# Designing a minibinder for a Pectobacterium toxin domain

The target was a polymorphic toxin type 50 domain-containing protein from Pectobacterium wasabiae.

Target sequence: MSTKIHDGAQGKHIPGHSNYVDGKSVINAKPQELLDNYHSGNINTTRVINDNKLKVDFGDVTGTHKDMNGTGTPTSWGIIHCGKNGAHIVPAIPDTL

Starting binder: MEERLENEEFRDFRRIVIELYALASPDNKPTVQRYLNQIYEEFRDADDGDEDSEEDRRERERAYRRIRRRLRKLRREILARR

The two are predicted to dock like this:
């Protein structure tokens, strides 16, 4: 698993970043700090989606999930996308009860 | 150039969703909304992924093709119920 954030990929979710994509979910917390917390074992819930994706409850606000209309909902959940050049974190809807 | 194409996929998808919802008859809108929500989450999963490997790119392309097929089918069903 990557221990470093891939700035280019993460930037798609950071307003003001050159790679930012309007309408995508917005990361509000520090992505490297979130990734460090995952690797240190300070995470409440982790679900493996596949070899490259983990759905994680970080325990604190991660960012804003955007629905198909652009409506934002604050969330503590995110998906860690692991790649060769680093990881990036996308806010996600909590797993349903 | 390739990043622009990915951004165009996102914009095109949002435009299609808005069009389909508006096209649905009032009685059918709740059902169409549910289908559109499901398709949107599949699209997000594919669009937010990495492109680090050829396998990743292939999976995304398969997802986009499947999503386009679902949207075209939904359009036909909406028009059939008008």
């Amino acid at each position: 698993m990557s221990t470093k954030i891939h700035d280019g990929a993460q930037g798609k979710h950071i307003p003001g970043h050159s790679n930012y994509v309007d309408g995508k979910s917005v990361i509000n917390a520090k992505p490297q700090e979130l990734l460090d917390n995952y690797h240190s074992g300070n995470i409440n819930t982790t679900r493996v989606i596949n070899d490259n994706k983990l759905k994680v409850d970080f325990g604190d606000v991660t960012g804003t999930h955007k629905d198909m209309n652009g409506t934002g909902t604050p969330t503590s959940w995110g998906i860690i996308h692991c790649g060769k050049n680093g990881a990036h974190i996308v806010p996600a809807i909590p797993d349903t009860l | 150039m390739e990043e622009r194409l990915e951004n165009e996929e996102f914009r095109d998808f949002r435009r299609i969703v808005i069009e389909l919802y508006a096209l649905a008859s009032p009685d059918n809108k709740p059902t169409v909304q549910r289908y559109l929500n499901q398709i949107y989450e599949e699209f997000r999963d594919a669009d937010d992924g990495d492109e680090d490997s050829e396998e990743d790119r292939r999976e995304r392309e398969r997802a986009y093709r499947r999503i386009r097929r679902r949207l075209r089918k939904l359009r036909r069903e909406i028009l059939a119920r008008r």

All structures and outcomes here were computed by structure prediction, and no binding was measured.

## The second helix and its neighbours

The first trial changed binder Gln33 to Thr and Asp48 to Gln, a variant that, if tested, should come out behind the starting design. In the second helix, Gln33 had rested on target Met68, while Asp48 had formed a salt bridge with target Lys24, lain against Val90 and hydrogen-bonded to His88 through its backbone. The variant could not be placed reliably, perhaps because a neutral amide cannot keep that salt bridge.

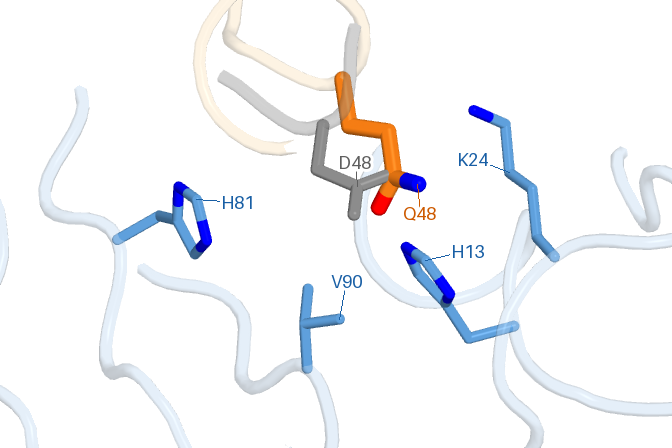
Asp48 to Gln near target His13, Lys24, His81 and Val90, with the old side chain gray, the new one orange and target residues blue. Throughout, dashed lines are the polar contacts of just the one model drawn; the text goes by what most predictions agree on, which may be fewer bonds.

Given Tyr40 to Trp and Arg44 to Glu, the next variant was expected to roughly equal the starting design, which was retained. Trp40 stayed on target Met68 but lost the tyrosine's hydrogen bonds to the Lys66 and Asp67 backbone. Glu44 kept none of the arginine's bonds to target Ser25, His65 and Pro91. The binder shifted, and a new salt bridge from its Asp56 to target Lys84 may have compensated.

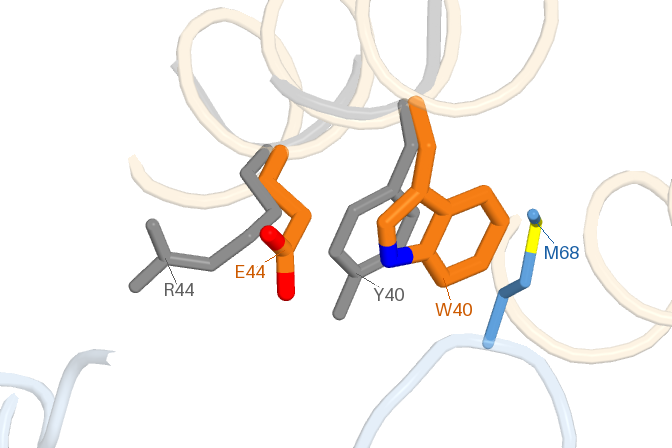
Tyr40 to Trp and Arg44 to Glu with target Met68, the old binder superposed on the new pose.

Leu36 to Tyr with Asp52 to Ala was predicted to weaken the complex. Leu36 had touched target Met68. Asp52, in the loop after the second helix, had lain against target Gly83 and Lys84 and hydrogen-bonded to the Lys84 backbone. No dependable arrangement emerged, and either mutation could have been responsible.

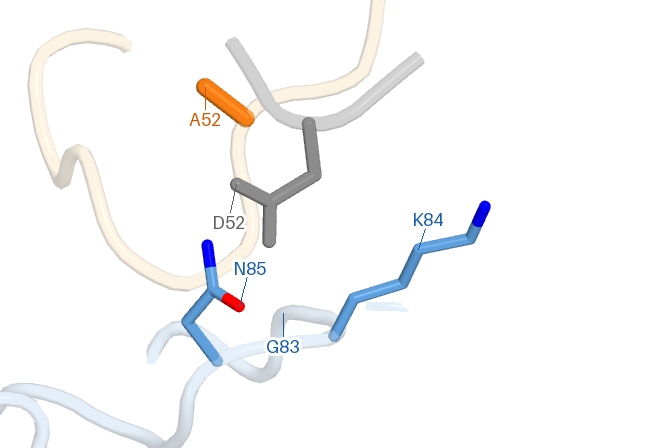
Asp52 to Ala near target Gly83, Lys84 and Asn85, the variant overlaid on the earlier pose.

With Glu6 to Trp and Asp47 to Gln, the binder was predicted to come out behind the starting design. Glu6, in the first helix, had paired with target Lys12, and Asp47 with target Lys24. Removing both charges probably explained why the binder's position became uncertain.

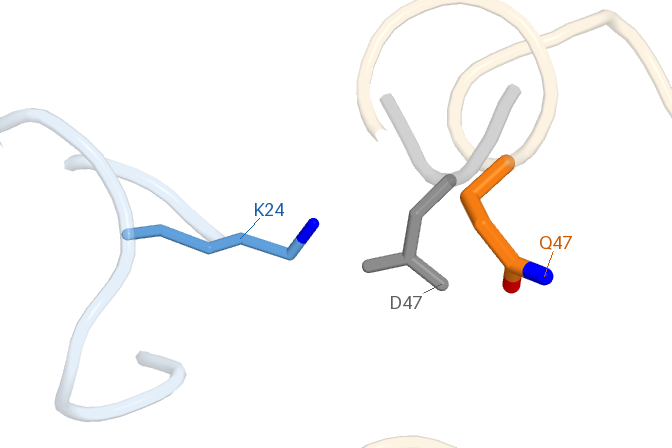
Asp47 to Gln beside target Lys24.

## The surface around target Met68 and Lys24

Given Leu5 to Gln and Tyr40 to Trp, the variant was expected to surpass the starting design, and it became the best design so far. Position 5 made no lasting contact before or after. Trp40 lay over target Asp67 and Met68 and retained a hydrogen bond to the Lys66 backbone, while binder Arg14 gained one to the backbone of target Asp22. A broad indole plausibly suited the methionine, although neither trial containing Trp40 isolated its effect.

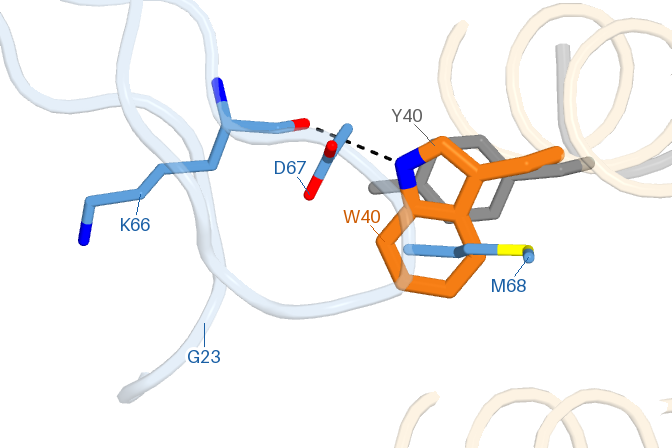
Tyr40 to Trp among target Gly23, Lys66, Asp67 and Met68.

Gln33 to Leu with Glu59 to Asn was expected to weaken the complex. Leu33 settled on target Met68, which the glutamine now only grazed, and Asn59, in the third helix, gave up a faint contact with target Asn50. Elsewhere, binder Arg14 and Arg44 lost their bonds to the target backbone, and Asp52 left target Gly83. The added hydrophobic contact apparently did not cover those losses.

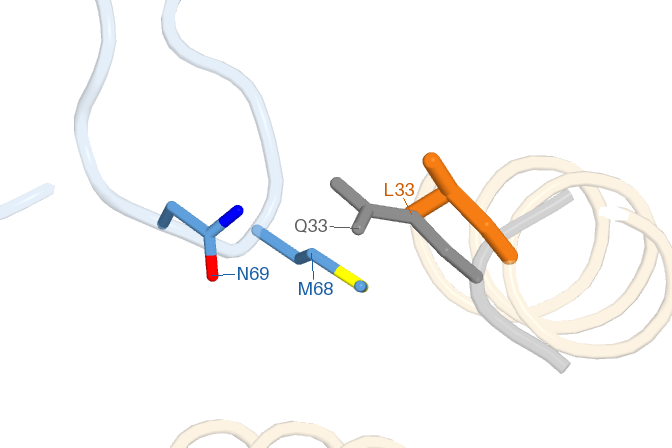
Gln33 to Leu beside target Met68 and Asn69.

If tested, Asn7 to Asp with Asp47 to Glu should come out far behind the best design so far. Asn7 had only brushed target Val21, whereas Asp47 had held its salt bridge to Lys24. The model found no convincing placement despite the conserved charge at 47. Side-chain length may have mattered there, or the new acid at 7 may have been unwelcome near target Asp22.

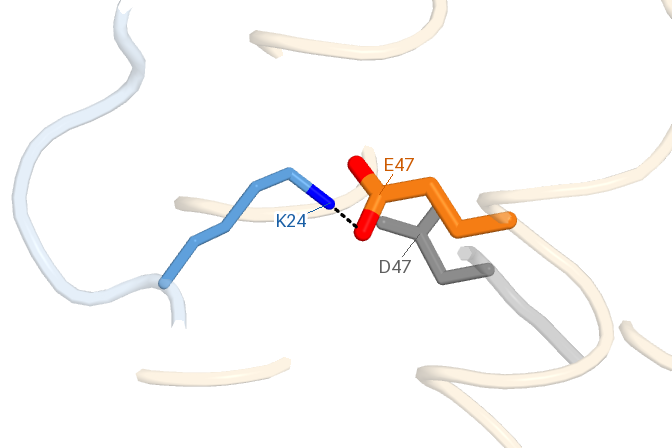
Asp47 to Glu next to target Lys24.

Given Arg14 to Tyr and Leu36 to Tyr, the variant was expected to fall far short of the best design so far. The mutations replaced the arginine bonded to target Asp22 and the leucine resting on Met68, and the docking became unreliable. Tyr36 had now appeared in two losing variants, hinting that an aromatic ring fitted poorly there.

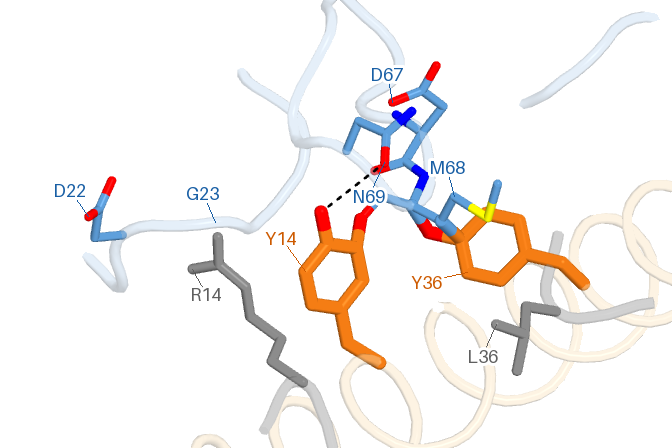
Arg14 to Tyr and Leu36 to Tyr with target Asp22, Gly23, Asp67, Met68 and Asn69.

Gln33 to Pro with Arg44 to Gln was predicted to loosen the complex. Pro33 only skimmed target Met68, and proline tends to disturb helices. Gln44 traded the arginine's hydrogen bonds for glancing contacts with target Lys24 and Lys66. The binder moved, gaining bonds to target Lys12 and His13 but losing those to Asp22, Lys66 and His65.

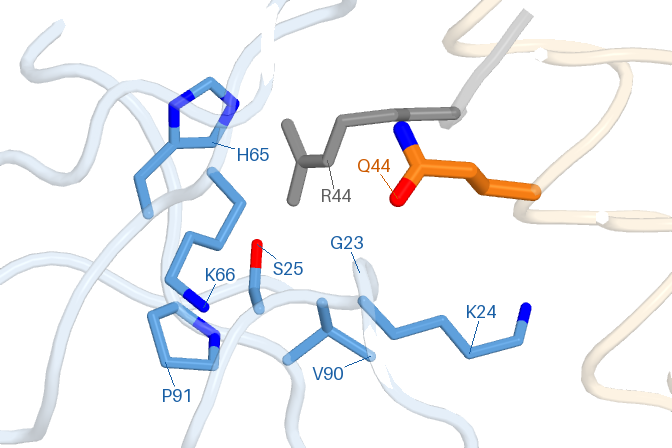
Arg44 to Gln among target Gly23, Lys24, Ser25, His65, Lys66, Val90 and Pro91.

## The binder's acidic stretch and flanking helices

With Asp48 to Tyr and Asp56 to Ala, the binder was predicted to trail the best design so far. Asp56, in the third helix, had scarcely reached target Asn52, so the likelier cause was putting a bulky neutral ring where Asp48 had paired with target Lys24. No trustworthy structure of the complex was available to confirm this.

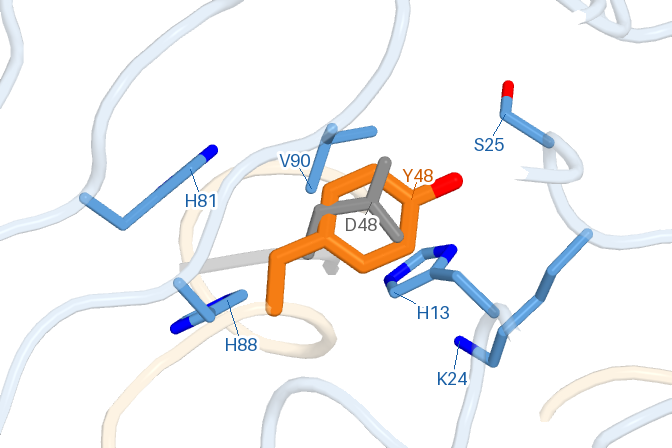
Asp48 to Tyr near target His13, Lys24, Ser25, His81, His88 and Val90.

Given Glu6 to Ile and Leu36 to Trp, the variant was expected to bind far less well than the best design so far. Glu6 had by then been only lightly touching target Lys12, while Leu36 still sat on Met68. The binder's placement was again uncertain, consistent with too little room for a large ring at 36.

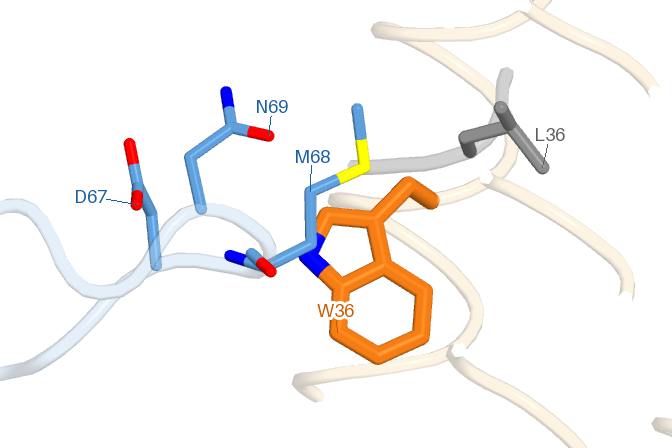
Leu36 to Trp by target Asp67, Met68 and Asn69, the variant overlaid on the earlier pose.

Glu41 to Tyr with Asp48 to His was expected to weaken the complex. Glu41 had hydrogen-bonded to target His65, and histidine could not supply the negative charge that Asp48 offered Lys24. Like the other replacements of Asp48, this one left the binding mode unresolved, though each had come with a second mutation.

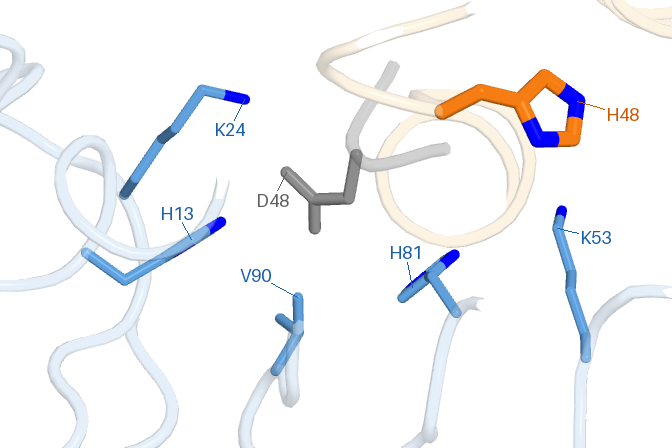
Asp48 to His near target His13, Lys24, Lys53, His81 and Val90, the variant overlaid on the earlier pose.

If tested, Arg14 to Glu with Val17 to Ile should come out behind the best design so far. In the first helix, Arg14 had bonded to the backbone of target Asp22, and Val17 had touched Met68. The model could not place this variant with confidence. Glu14 may have repelled Asp22, or the larger Ile17 may have crowded the methionine.

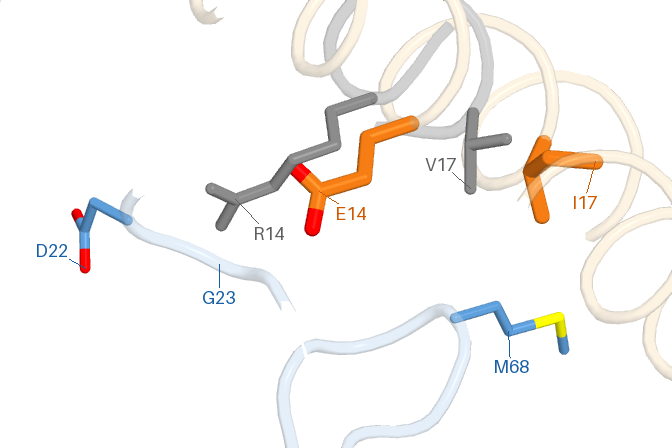
Arg14 to Glu and Val17 to Ile with target Asp22, Gly23 and Met68.

Given Glu41 to Gln and Asp52 to His, the variant was expected to fall far short of the best design so far. No reliable complex was found. Glutamine could in principle still have bonded to target His65, so suspicion fell more on the loss of Asp52 from the target's Gly83 and Lys84 loop.

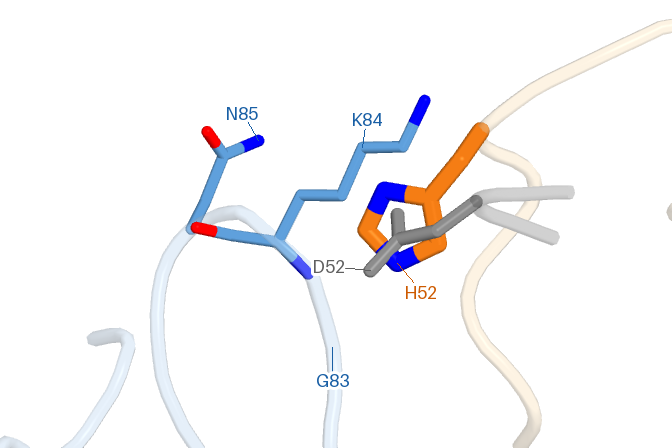
Asp52 to His beside target Gly83, Lys84 and Asn85.

Trp40 to Arg with Asp52 to Arg was predicted to weaken the complex greatly. The first mutation removed the ring covering target Asp67 and Met68, and the second put a positive charge where the aspartate had met target Lys84. Both could have contributed to the doubtful docking. Small, aromatic and basic replacements for Asp52 had now all appeared in losing variants.

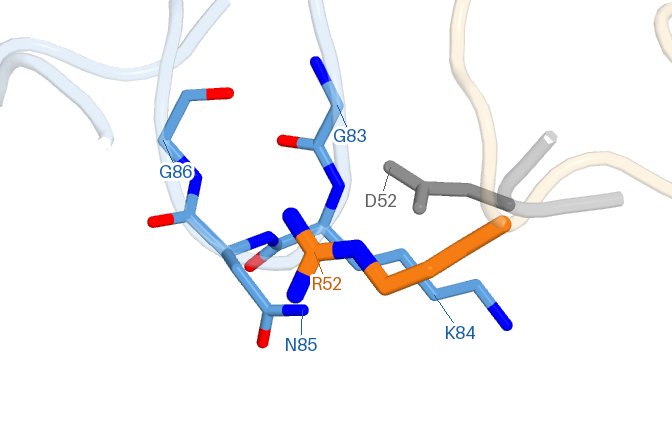
Asp52 to Arg near target Gly83, Lys84, Asn85 and Gly86, the variant overlaid on the earlier pose.

## The target's strands and surrounding loops

With Asp45 to Ile and Ala63 to Ile, the binder was predicted to come out ahead, and it became the best design so far. Asp45 had been making a backbone hydrogen bond to target Lys53, whereas Ile45 nestled against Ile49, Lys53 and Ile79 on the target's strands. This hydrophobic contact probably outweighed the bonds to the target that binder Arg14 and Trp40 lost. Position 63, in the third helix, had no persistent target contact, though an indirect contribution remained possible.

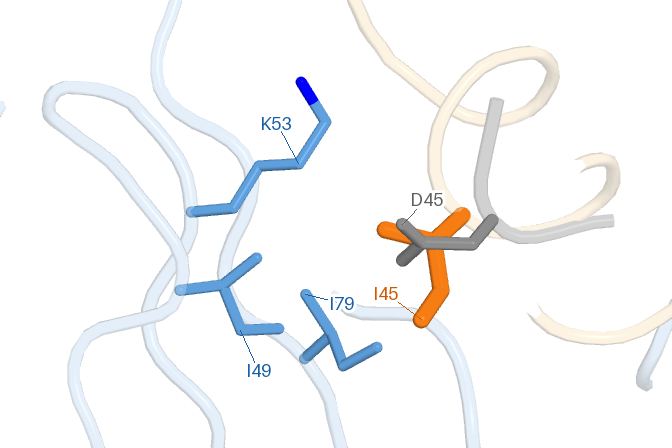
Asp45 to Ile against target Ile49, Lys53 and Ile79.

Given Asp50 to Ala and Arg75 to Gln, the variant was expected to about equal the best design so far, and was not carried forward. In the binder's loop, Asp50 had rested on target Gly83, and Ala50 still brushed Cys82, Gly83 and His88. Position 75 stayed clear of the target. This aspartate, unlike its acidic neighbours, seemed dispensable.

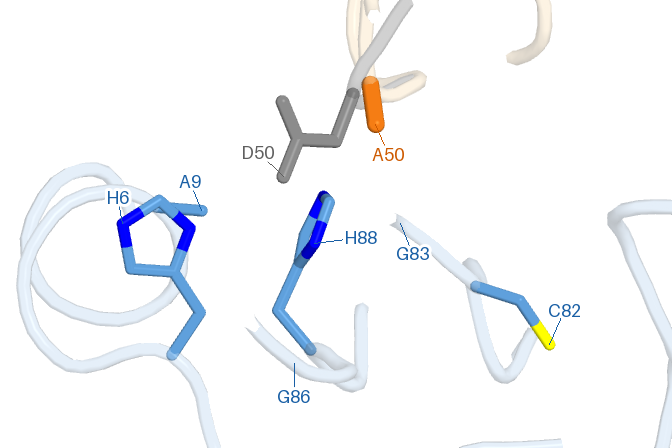
Asp50 to Ala among target His6, Ala9, Cys82, Gly83, Gly86 and His88.

Arg14 to Gly with Arg44 to Lys was expected to strengthen the complex, and the variant became the best design so far. Both arginines had by then been making only glancing contacts. Gly14 made no regular contact, while Lys44 hydrogen-bonded to the backbone of target Lys66. Binder Ile18 and Asn37 closed in on target Met68, and Trp40 bonded to the Asp67 backbone. Smaller side chains may have let the helices seat more closely, but the two effects could not be separated.

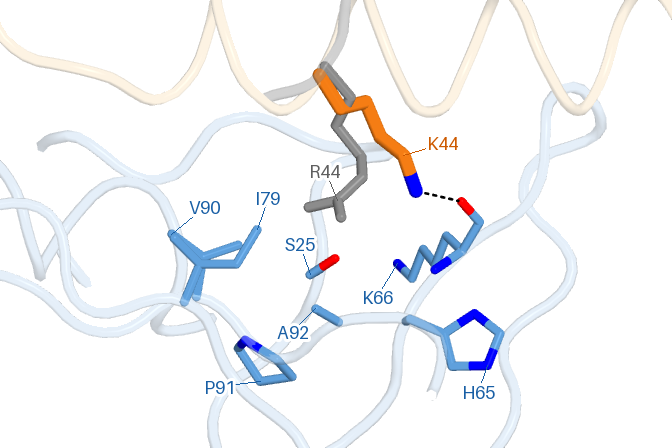
Arg44 to Lys among target Ser25, His65, Lys66, Ile79, Val90, Pro91 and Ala92.

If tested, Phe10 to Lys with Asn37 to Ala should come out far behind the best design so far. Phe10 had covered target Val21, Gly23 and Lys24, whereas Lys10 brought a like charge close to Lys24. Ala37 hardly reached target Met68, and binder Ile18 and Tyr21 lost their hold on it too. New hydrogen bonds to target Ser25, His65 and Lys66 apparently could not offset the repulsion and lost packing.

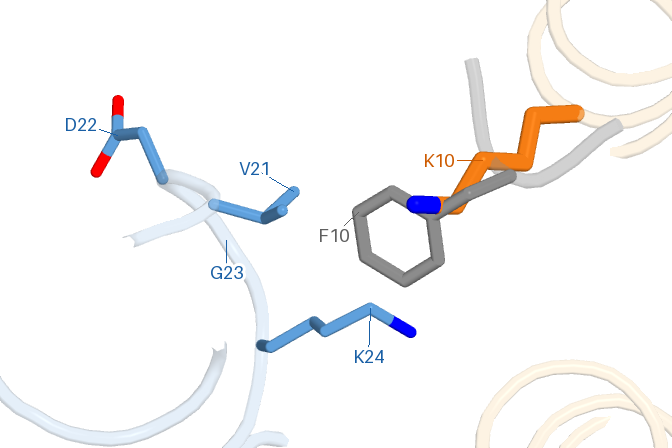
Phe10 to Lys near target Val21, Asp22, Gly23 and Lys24.

## What this target wants from a binder

The best design overall carried Leu5 to Gln, Arg14 to Gly, Tyr40 to Trp, Arg44 to Lys, Asp45 to Ile and Ala63 to Ile. It was predicted to bind far better than the starting design, with a confidently modelled interface.

Final binder: MEERQENEEFRDFGRIVIELYALASPDNKPTVQRYLNQIWEEFKIADDGDEDSEEDRRERERIYRRIRRRLRKLRREILARR

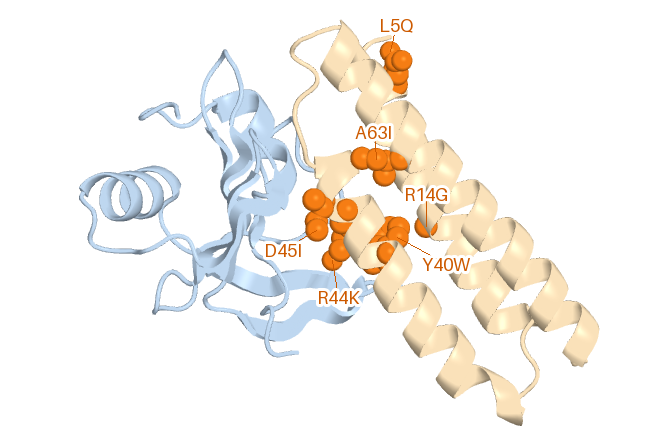
The final complex, with the target pale blue, the binder pale orange and side chains that differ from the start as orange spheres.

Because mutations came in pairs, the lessons for single positions remained inferences. The predictions favored a snug, mostly hydrophobic collar around target Met68, formed by binder Ile18, Tyr21, Leu36, Asn37 and Trp40. They also favored Phe10 over target Val21, Gly23 and Lys24, and a branched hydrophobic residue at 45 against target Ile49 and Ile79.

Among polar residues, they favored aspartates at 47 and 48 for target Lys24, an aspartate at 52 for the Lys84 loop, Glu6 for target Lys12, and lysine at 44 reaching the Lys66 backbone. Binder Asp50 appeared replaceable, and position 14 did well without a side chain.

The predictions disfavored aromatic rings at 36, replacement of Asp47, Asp48 or Asp52, and new positive charges at 10 or 52, facing the target's lysines.